Engineer: The surface our minibinder covers is a stretch of loops and strands flanked by helices, on a deazaflavin-dependent oxidoreductase of the nitroreductase family from Actinomycetota.

The target sequence is: MSDWNEKIIEEFRANGGRVGGMFEGAPMILIHHVGAKSGVERVTPLVHFPEDDDHTVIVASAGGAPNHPAWYHNLKANPKIDVEVGTEQYTVVAEELPRAERDEIWKRVVAEKPGFADYERKTDRLIPLLRLTRVS

The starting binder, 88 residues long, is: SLLRQAFAKLLKFIKEKKRRGEPVTPEALQKFFEENISEEEIEAVASVSEAKLRQEIKDYAARQGAPELEAAMRDSIFFIMGLLFEPL

Here is the predicted structure of the unmutated complex.
């Protein structure tokens, strides 16, 4: 029950999808996901790695925690979700990347955001990458 | 500064663990942050860019005569920030 993520969502929505401080200059996305067990809708702010107008990648790093983040499991269970990017809201389908493609794109993730290499070193789990594909 | 206060507390904690031959486990680090680092100090850390934060940690460790502990400070800070901030 930290207010930090609510503050990020508020700033995102008030500032054209941009968040300052430690996120200055990072592309940001809000994912709207449904708890796989609870059915509760949640909004989660993430950095993301755009590929083109209709495709982007999100990273289930959870700061290097030993378990995948809850949103990963939620997207696996209910992959058709709404997202917010910039001032736009639209629907995507989430797909986990196969290992070979995941490893290739991981190189870009680390090059653009070196902190993700720190998270990789802290955990034994392979950090999943999911592609979000715009469908509307 | 609040940033330097957080760094000083963390460096002291890391040095004590090293002196005792004890690892800085995720559990110990979380407990340390909960008990010793204020929300204002967390906000100060979160208010600088990642690049600036990395440089500040490096400069601080060097100025304290402990450049070999820079990596431990950095890893600890980014681990905690990743737990607190969902985008990470």

How do they meet?

Analyst: All the structures and binding outcomes here come from computation, and none from measurement. The binder's third helix lies against target W4 and makes backbone hydrogen bonding with target M22. Its fourth and fifth helices face the target's charged K113, D118, R121 and K122. Its tail rests among hydrophobic target residues, including I8, F23 and L46.

Engineer: Each round modifies the incumbent, the best design so far. What comes of R to L at position 74 with M to R at position 81?

Analyst: The pair is predicted to destabilize the complex severely, so the incumbent stays. In the fifth helix, binder R74 sits near the like-charged target R121, and binder M81 rests on target M22. The variant cannot be placed reliably, leaving its contacts unknown. A charge beside that methionine may be costly, but neither substitution is isolated.

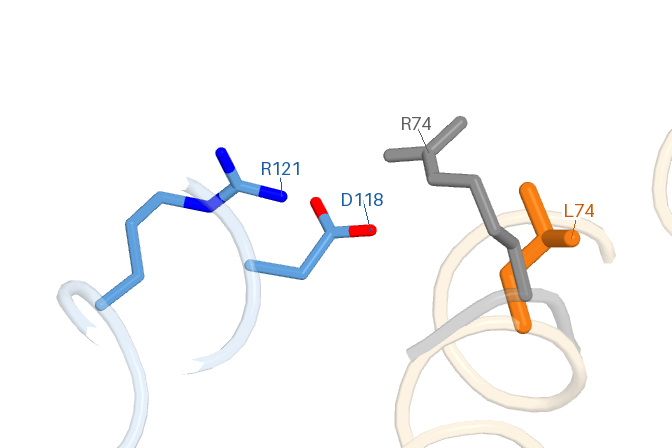
R to L at position 74, with the old side chain gray, the new one orange, and target D118 and R121 blue. Here and below, any dashes link polar atoms that lie close in one sampled model; some don't hold up in repeat predictions, and the text doesn't count them.

Engineer: What about S to G at position 76 and F to Y at position 79?

Analyst: Predicted binding is about the same, and neither is kept. Both sit in the fifth helix, where glycine gives up a faint contact with target K122, while tyrosine leans on that lysine as phenylalanine does.

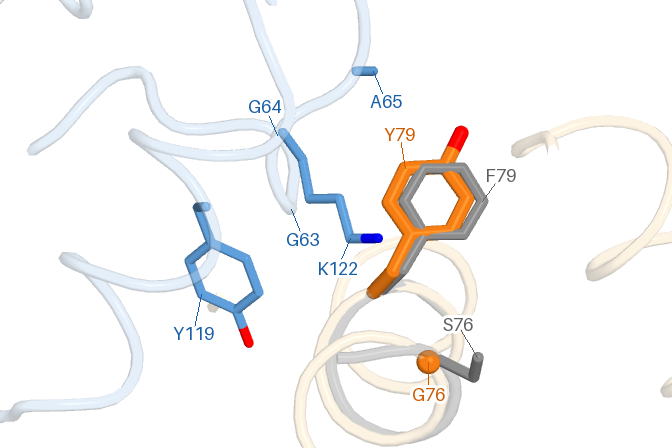
F to Y at position 79 and S to G at position 76, with target A65, Y119 and K122.

Engineer: This round combines E to K at position 34, S to T at 49, E to G at 86 and P to G at 87.

Analyst: The modelled interface holds level, and the incumbent stands. In the binder's tail, G86 keeps only a backbone hydrogen bond to target N5. Binder G87 sheds proline's hydrophobic packing and moves its backbone bond from target V47 to P45. New contacts, binder T49 with target E24 and binder F79 with target A65, may compensate. Position 34 stays off the interface.

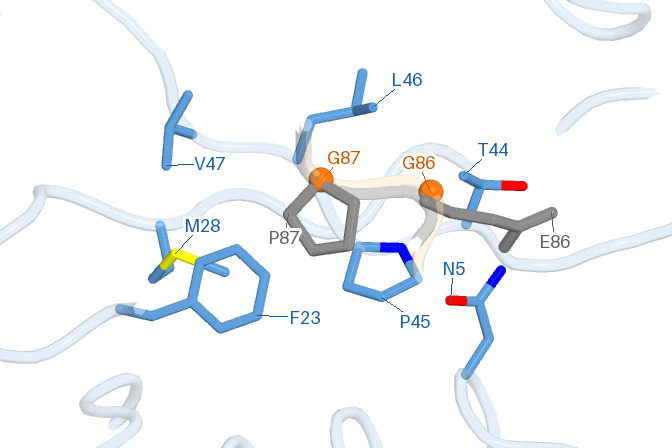
P to G at position 87 and E to G at position 86, with target N5, F23, P45 and V47.

Engineer: And A to R at position 46?

Analyst: That design is predicted to bind more tightly and becomes the incumbent. Alanine, in the third helix, offers just a backbone hydrogen bond with target M22. Arginine keeps it, forms a salt bridge with target E11 and hydrogen bonds to the backbone of target G20. Its reach and charge probably outweigh the packing lost between binder F85 and target M22, and between binder P87 and target I8.

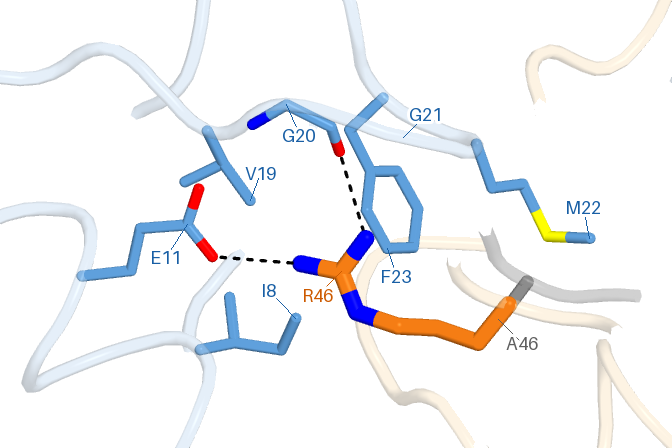
A to R at position 46, with target E11, G20 and M22.

Engineer: How do F to Y at position 78 and P to A at position 87 fare?

Analyst: The modelled interface improves, and both carry forward. Where binder F78 only grazes target Y119, tyrosine settles against target G115 and Y119. In the tail, alanine retains packing with target F23 and L46, leaves M28, and adds a backbone hydrogen bond with P45. Binder F79 slips off target K122. Either substitution could account for the gain.

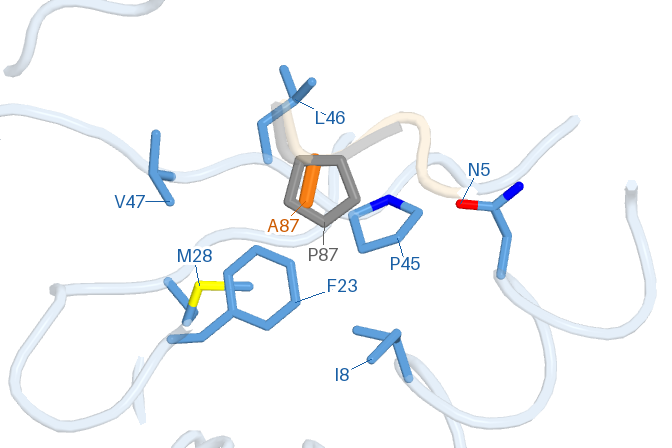
P to A at position 87, with target F23, M28, P45, L46 and V47.

Engineer: Next is I to A at position 42 with E to L at position 86.

Analyst: This is expected to be a much weaker binder and is discarded. Binder A42 still meets target W4, with a smaller side chain. Binder L86 loses glutamate's salt bridge to target R42 and hydrogen bond to target T44. Yet the earlier glycine at 86 is tolerated without those bonds, so thinner packing on the tryptophan, or leucine in polar surroundings, may matter more.

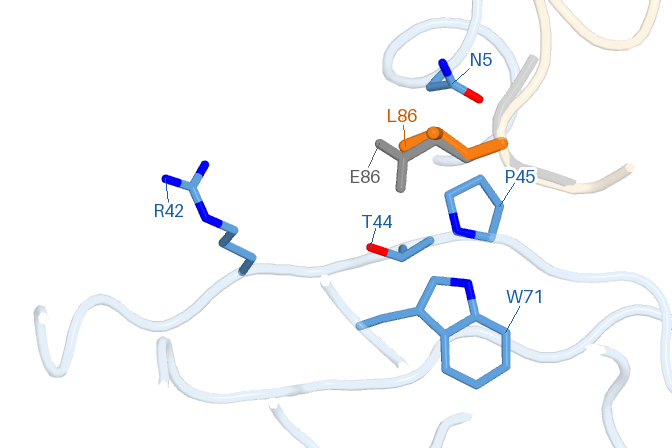
E to L at position 86, with target N5, R42 and T44.

Engineer: What does E to D at position 39 do?

Analyst: It leaves predicted binding essentially unchanged, and the incumbent remains. The shorter acid, in the third helix, still lies against target W4 and adds a hydrogen bond to target S2, with no evident benefit.

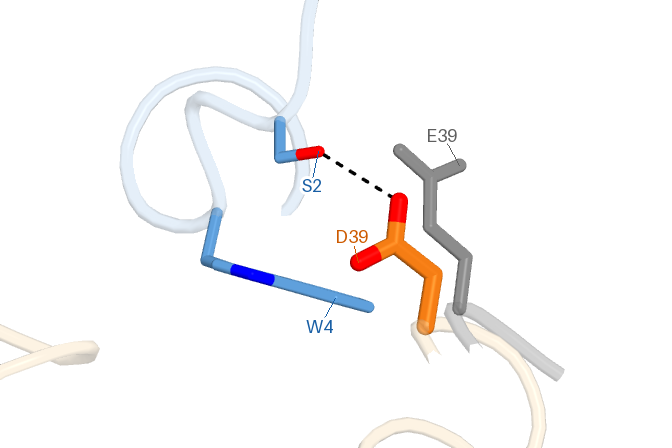
E to D at position 39, with target S2 and W4.

Engineer: Suppose we take E to R at position 39, E to K at both 43 and 50, and A to F at 87.

Analyst: The variant is predicted to bind far more weakly and is dropped. No dependable bound arrangement emerges. In the incumbent, binder E39 and E43 rest on target W4, binder E50 pairs with target K113, and binder A87 fits against target F23 and L46. Repulsion at 50 and crowding at 87 are plausible causes, but cannot be separated.

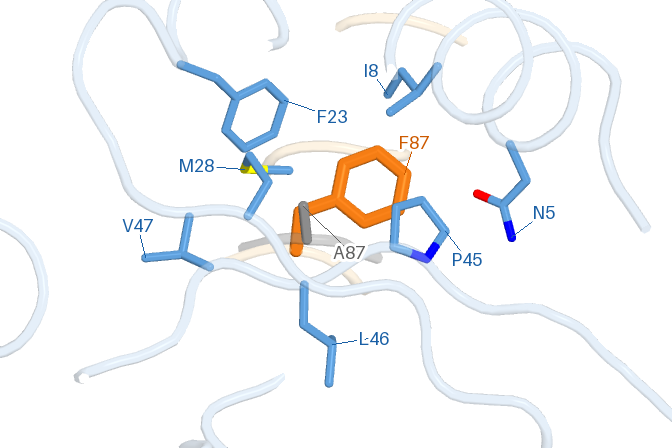
A to F at position 87, with target F23, P45, L46 and V47.

Engineer: What about Q to E at position 30 and E to S at position 39?

Analyst: Expected binding hardly moves, so neither is adopted. Position 30, in the second helix, has no lasting target contact either way. Binder S39 merely brushes target W4, while binder F79 returns to target K122.

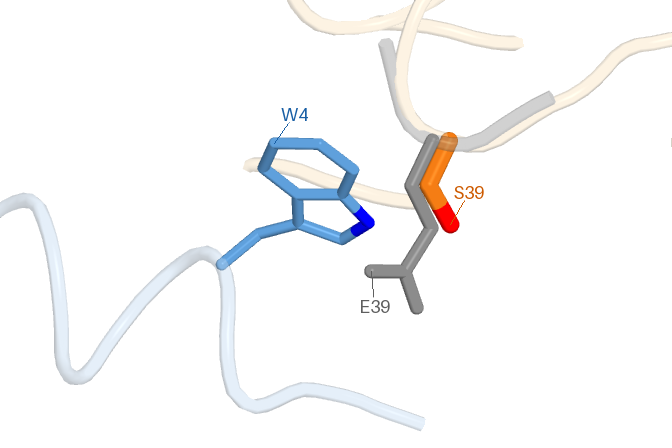
E to S at position 39, with target W4.

Engineer: And E to Q at position 39?

Analyst: The modelled interface is about as good as before, and the incumbent holds. Glutamine lies on target W4 as glutamate does, suggesting that this contact needs no negative charge.

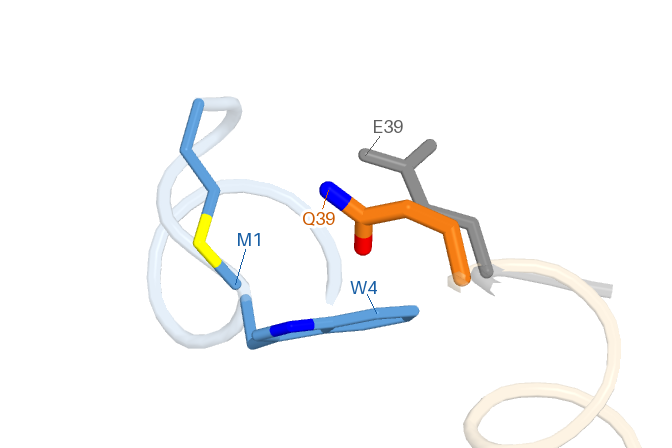
E to Q at position 39, with target M1 and W4.

Engineer: This round has E to W at position 39, S to V at 49, R to W at 54 and A to E at 87.

Analyst: The modelled interface deteriorates sharply, and the set is rejected. In the fourth helix, binder W54 trades a salt bridge with target D118 for contact with M22, and binder E50 loses its bonds to target K113 and G115. Binder E87 abandons target F23, P45, L46 and V47 for a backbone bond to N5. Binder W39 adds contact with target K7, and binder V49 stays peripheral. Lost charge pairing and a shifted tail may both contribute.

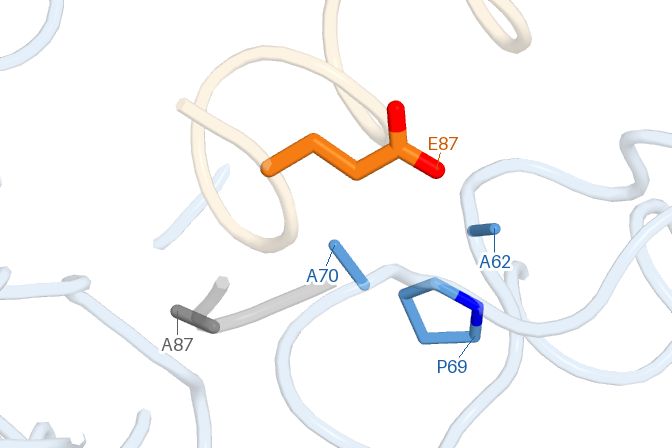
A to E at position 87, with the old binder laid onto the new pose and target A62, P69 and A70 drawn.

Engineer: What follows from R to A at position 46 with Y to F at position 78?

Analyst: These reversions are predicted to destabilize the complex, so the incumbent stays. Binder A46 keeps its backbone bond with target M22 but loses target E11 and G20. Binder F78 only skims target D118 and Y119. This fits the earlier gain from arginine, though tyrosine's share remains unresolved.

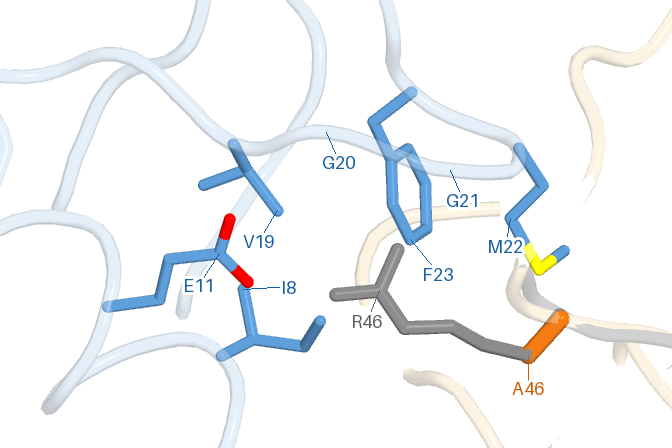
R to A at position 46, with target E11, G20 and M22.

Engineer: Now consider E to D at position 39, S to T at 49, E to D at 86 and L to M at 88.

Analyst: The result is expected to be a stronger binder and takes over as incumbent. Binder T49, in a loop, gains packing with target E24. Binder D86 adds a hydrogen bond to target N5 while giving up the bonds to target R42 and T44. Binder M88 covers target M22, F23 and Y119 like leucine, and binder D39 stays on target W4. The tail loses some backbone bonds, and binder R46 gains contact with target I8. Aspartate at 39 is neutral alone, which points toward the other substitutions without singling one out.

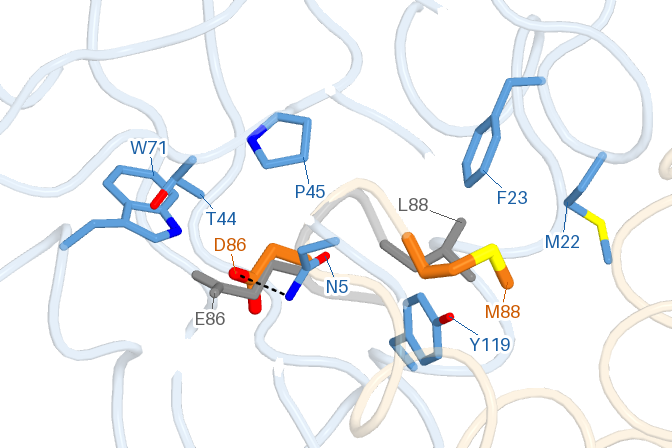
L to M at position 88 and E to D at position 86, with target N5, M22, F23, T44 and Y119.

Engineer: How about R to A at position 46, Y to F at 78, L to Y at 83 and M to F at 88?

Analyst: That combination is predicted to bind more weakly and is set aside. Binder A46 loses target I8, E11 and G20, and binder F78 shifts its packing from target G115 and Y119 to M22. Binder Y83 makes no stable contact. Binder F88 keeps the hydrophobic contacts and adds backbone bonds to target S61 and G63, apparently too little to offset the losses.

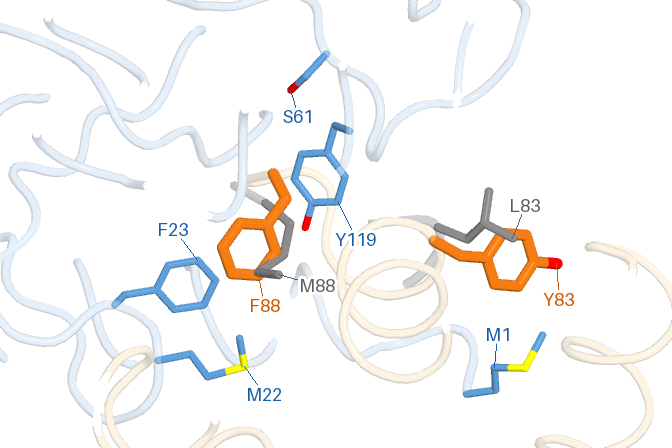
M to F at position 88 and L to Y at position 83, with target M22, F23, S61 and Y119.

Engineer: What happens with A to E at position 71?

Analyst: Predicted stability stays about level, and alanine is retained. It has no steady partner, whereas glutamate reaches from the fifth helix to form a salt bridge with target R121. The cost of drawing both charges from water may cancel the benefit.

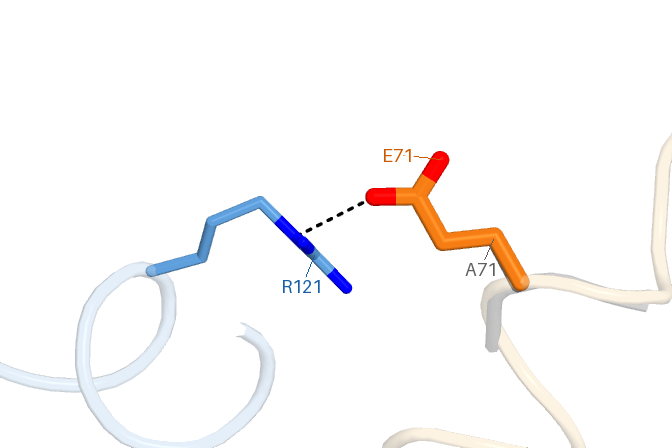
A to E at position 71, with target R121.

Engineer: And L to Y at position 83 by itself?

Analyst: It is expected to bind about equally well and is not kept. Neither side chain engages the target from this spot on the fifth helix.

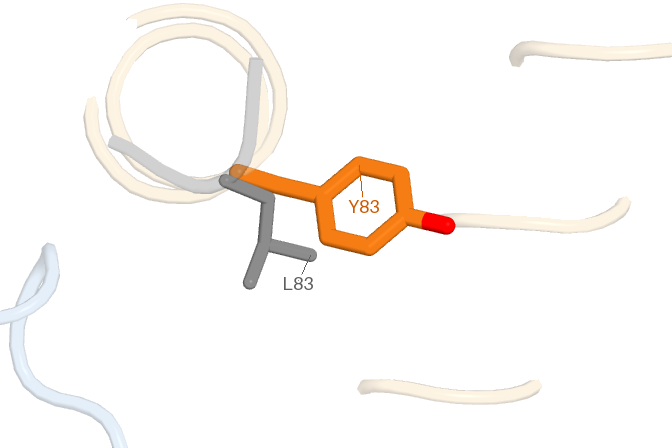
L to Y at position 83, with no target residue near enough to draw.

Engineer: What of V to W at position 45?

Analyst: The modelled interface neither improves nor deteriorates appreciably, so valine stays. Both residues only brush target M22 from the third helix, and the larger ring finds no new partner.

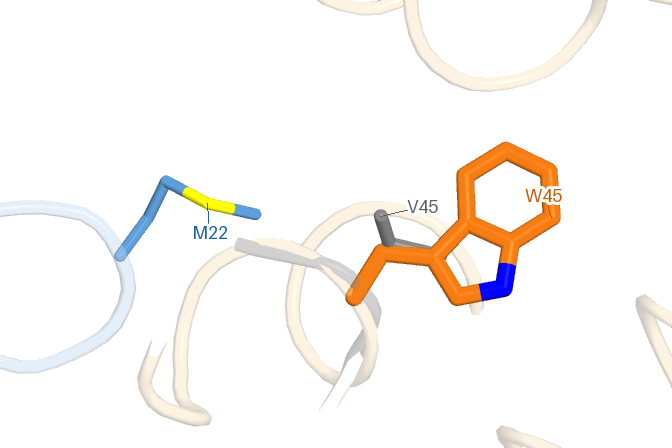
V to W at position 45, with target M22.

Engineer: Then F to L at position 7 with S to A at position 76?

Analyst: Little changes in predicted binding, and the incumbent continues. These sites, in the binder's first and fifth helices, lack persistent target contacts before and after.

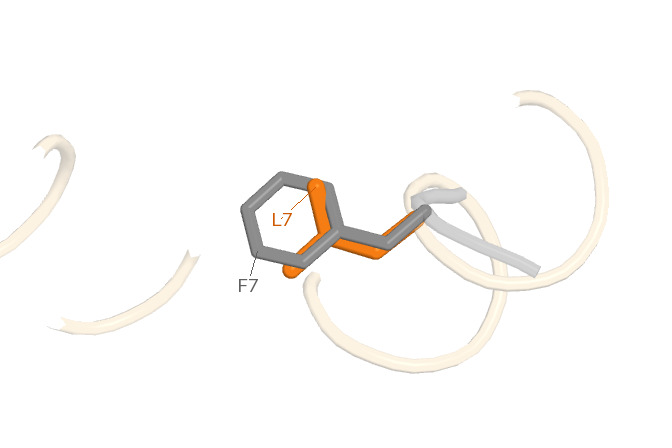
F to L at position 7, with no target residue near enough to draw.

Engineer: How does V to P at position 45 with F to V at position 85 turn out?

Analyst: It is predicted to destabilize the complex greatly, and both are discarded. Binder V85 still touches target W4 and F23 but no longer I8. Binder P45, like valine, grazes target M22, yet nearby binder D39 loses target W4, and binder R46 loses target E11 and G20. Proline may distort the third helix, and the smaller tail residue may leave a gap.

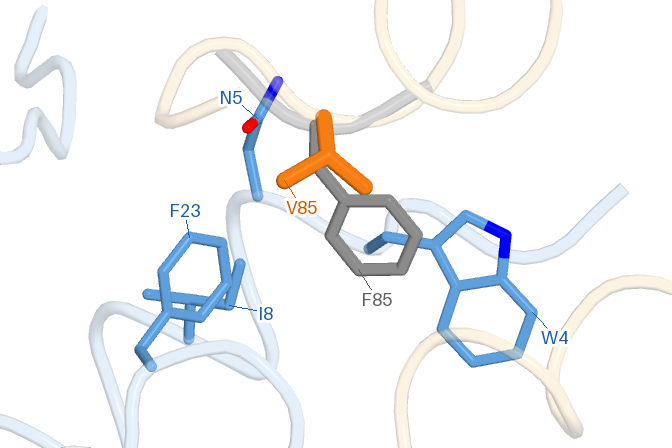
F to V at position 85, with target W4, N5, I8 and F23.

Engineer: Which design is best overall?

Analyst: The incumbent, which is expected to be a much stronger binder than the start and has a confidently modelled interface. It carries E to D at position 39, A to R at 46, S to T at 49, F to Y at 78, E to D at 86, P to A at 87 and L to M at 88.

Its sequence is: SLLRQAFAKLLKFIKEKKRRGEPVTPEALQKFFEENISDEEIEAVRSVTEAKLRQEIKDYAARQGAPELEAAMRDSIYFIMGLLFDAM

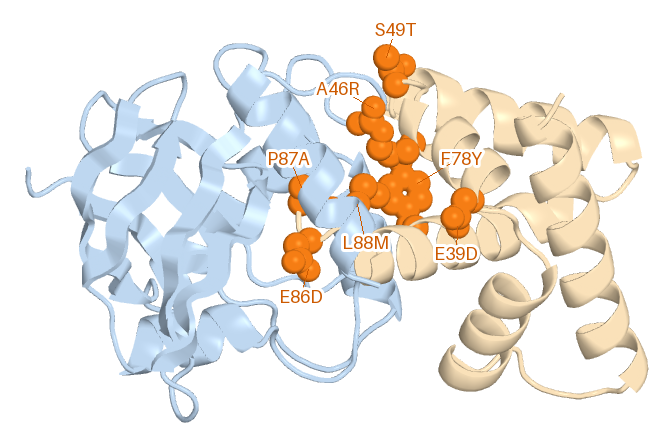
The whole final complex, with the target pale blue, the binder pale orange and side chains that differ from the start as orange spheres.

Engineer: So what does this target want from a binder?

Analyst: The predictions favor arginine at binder position 46, reaching target E11 and the G20 backbone, the only gain traced to a single substitution. In the tail they favor phenylalanine at 85, a small residue at 87 and a hydrophobic one such as methionine at 88, all around target F23, with aspartate at 86 beside target N5. They also favor keeping binder I42 on target W4, binder T49 on target E24, binder Y78 on target G115 and Y119, and binder E50 and R54 paired with target K113 and D118 respectively. Those preferences rest on grouped substitutions.

Position 39 accepts several polar side chains, and the changes at 7, 30, 71, 76 and 83 offer no predicted gain. With the same caution about groups, the predictions argue against proline in the third helix, reversing the binder's acidic charges at the interface, a charge at 81, leucine at 86, bulk or charge at 87, and smaller side chains at 42 and 85.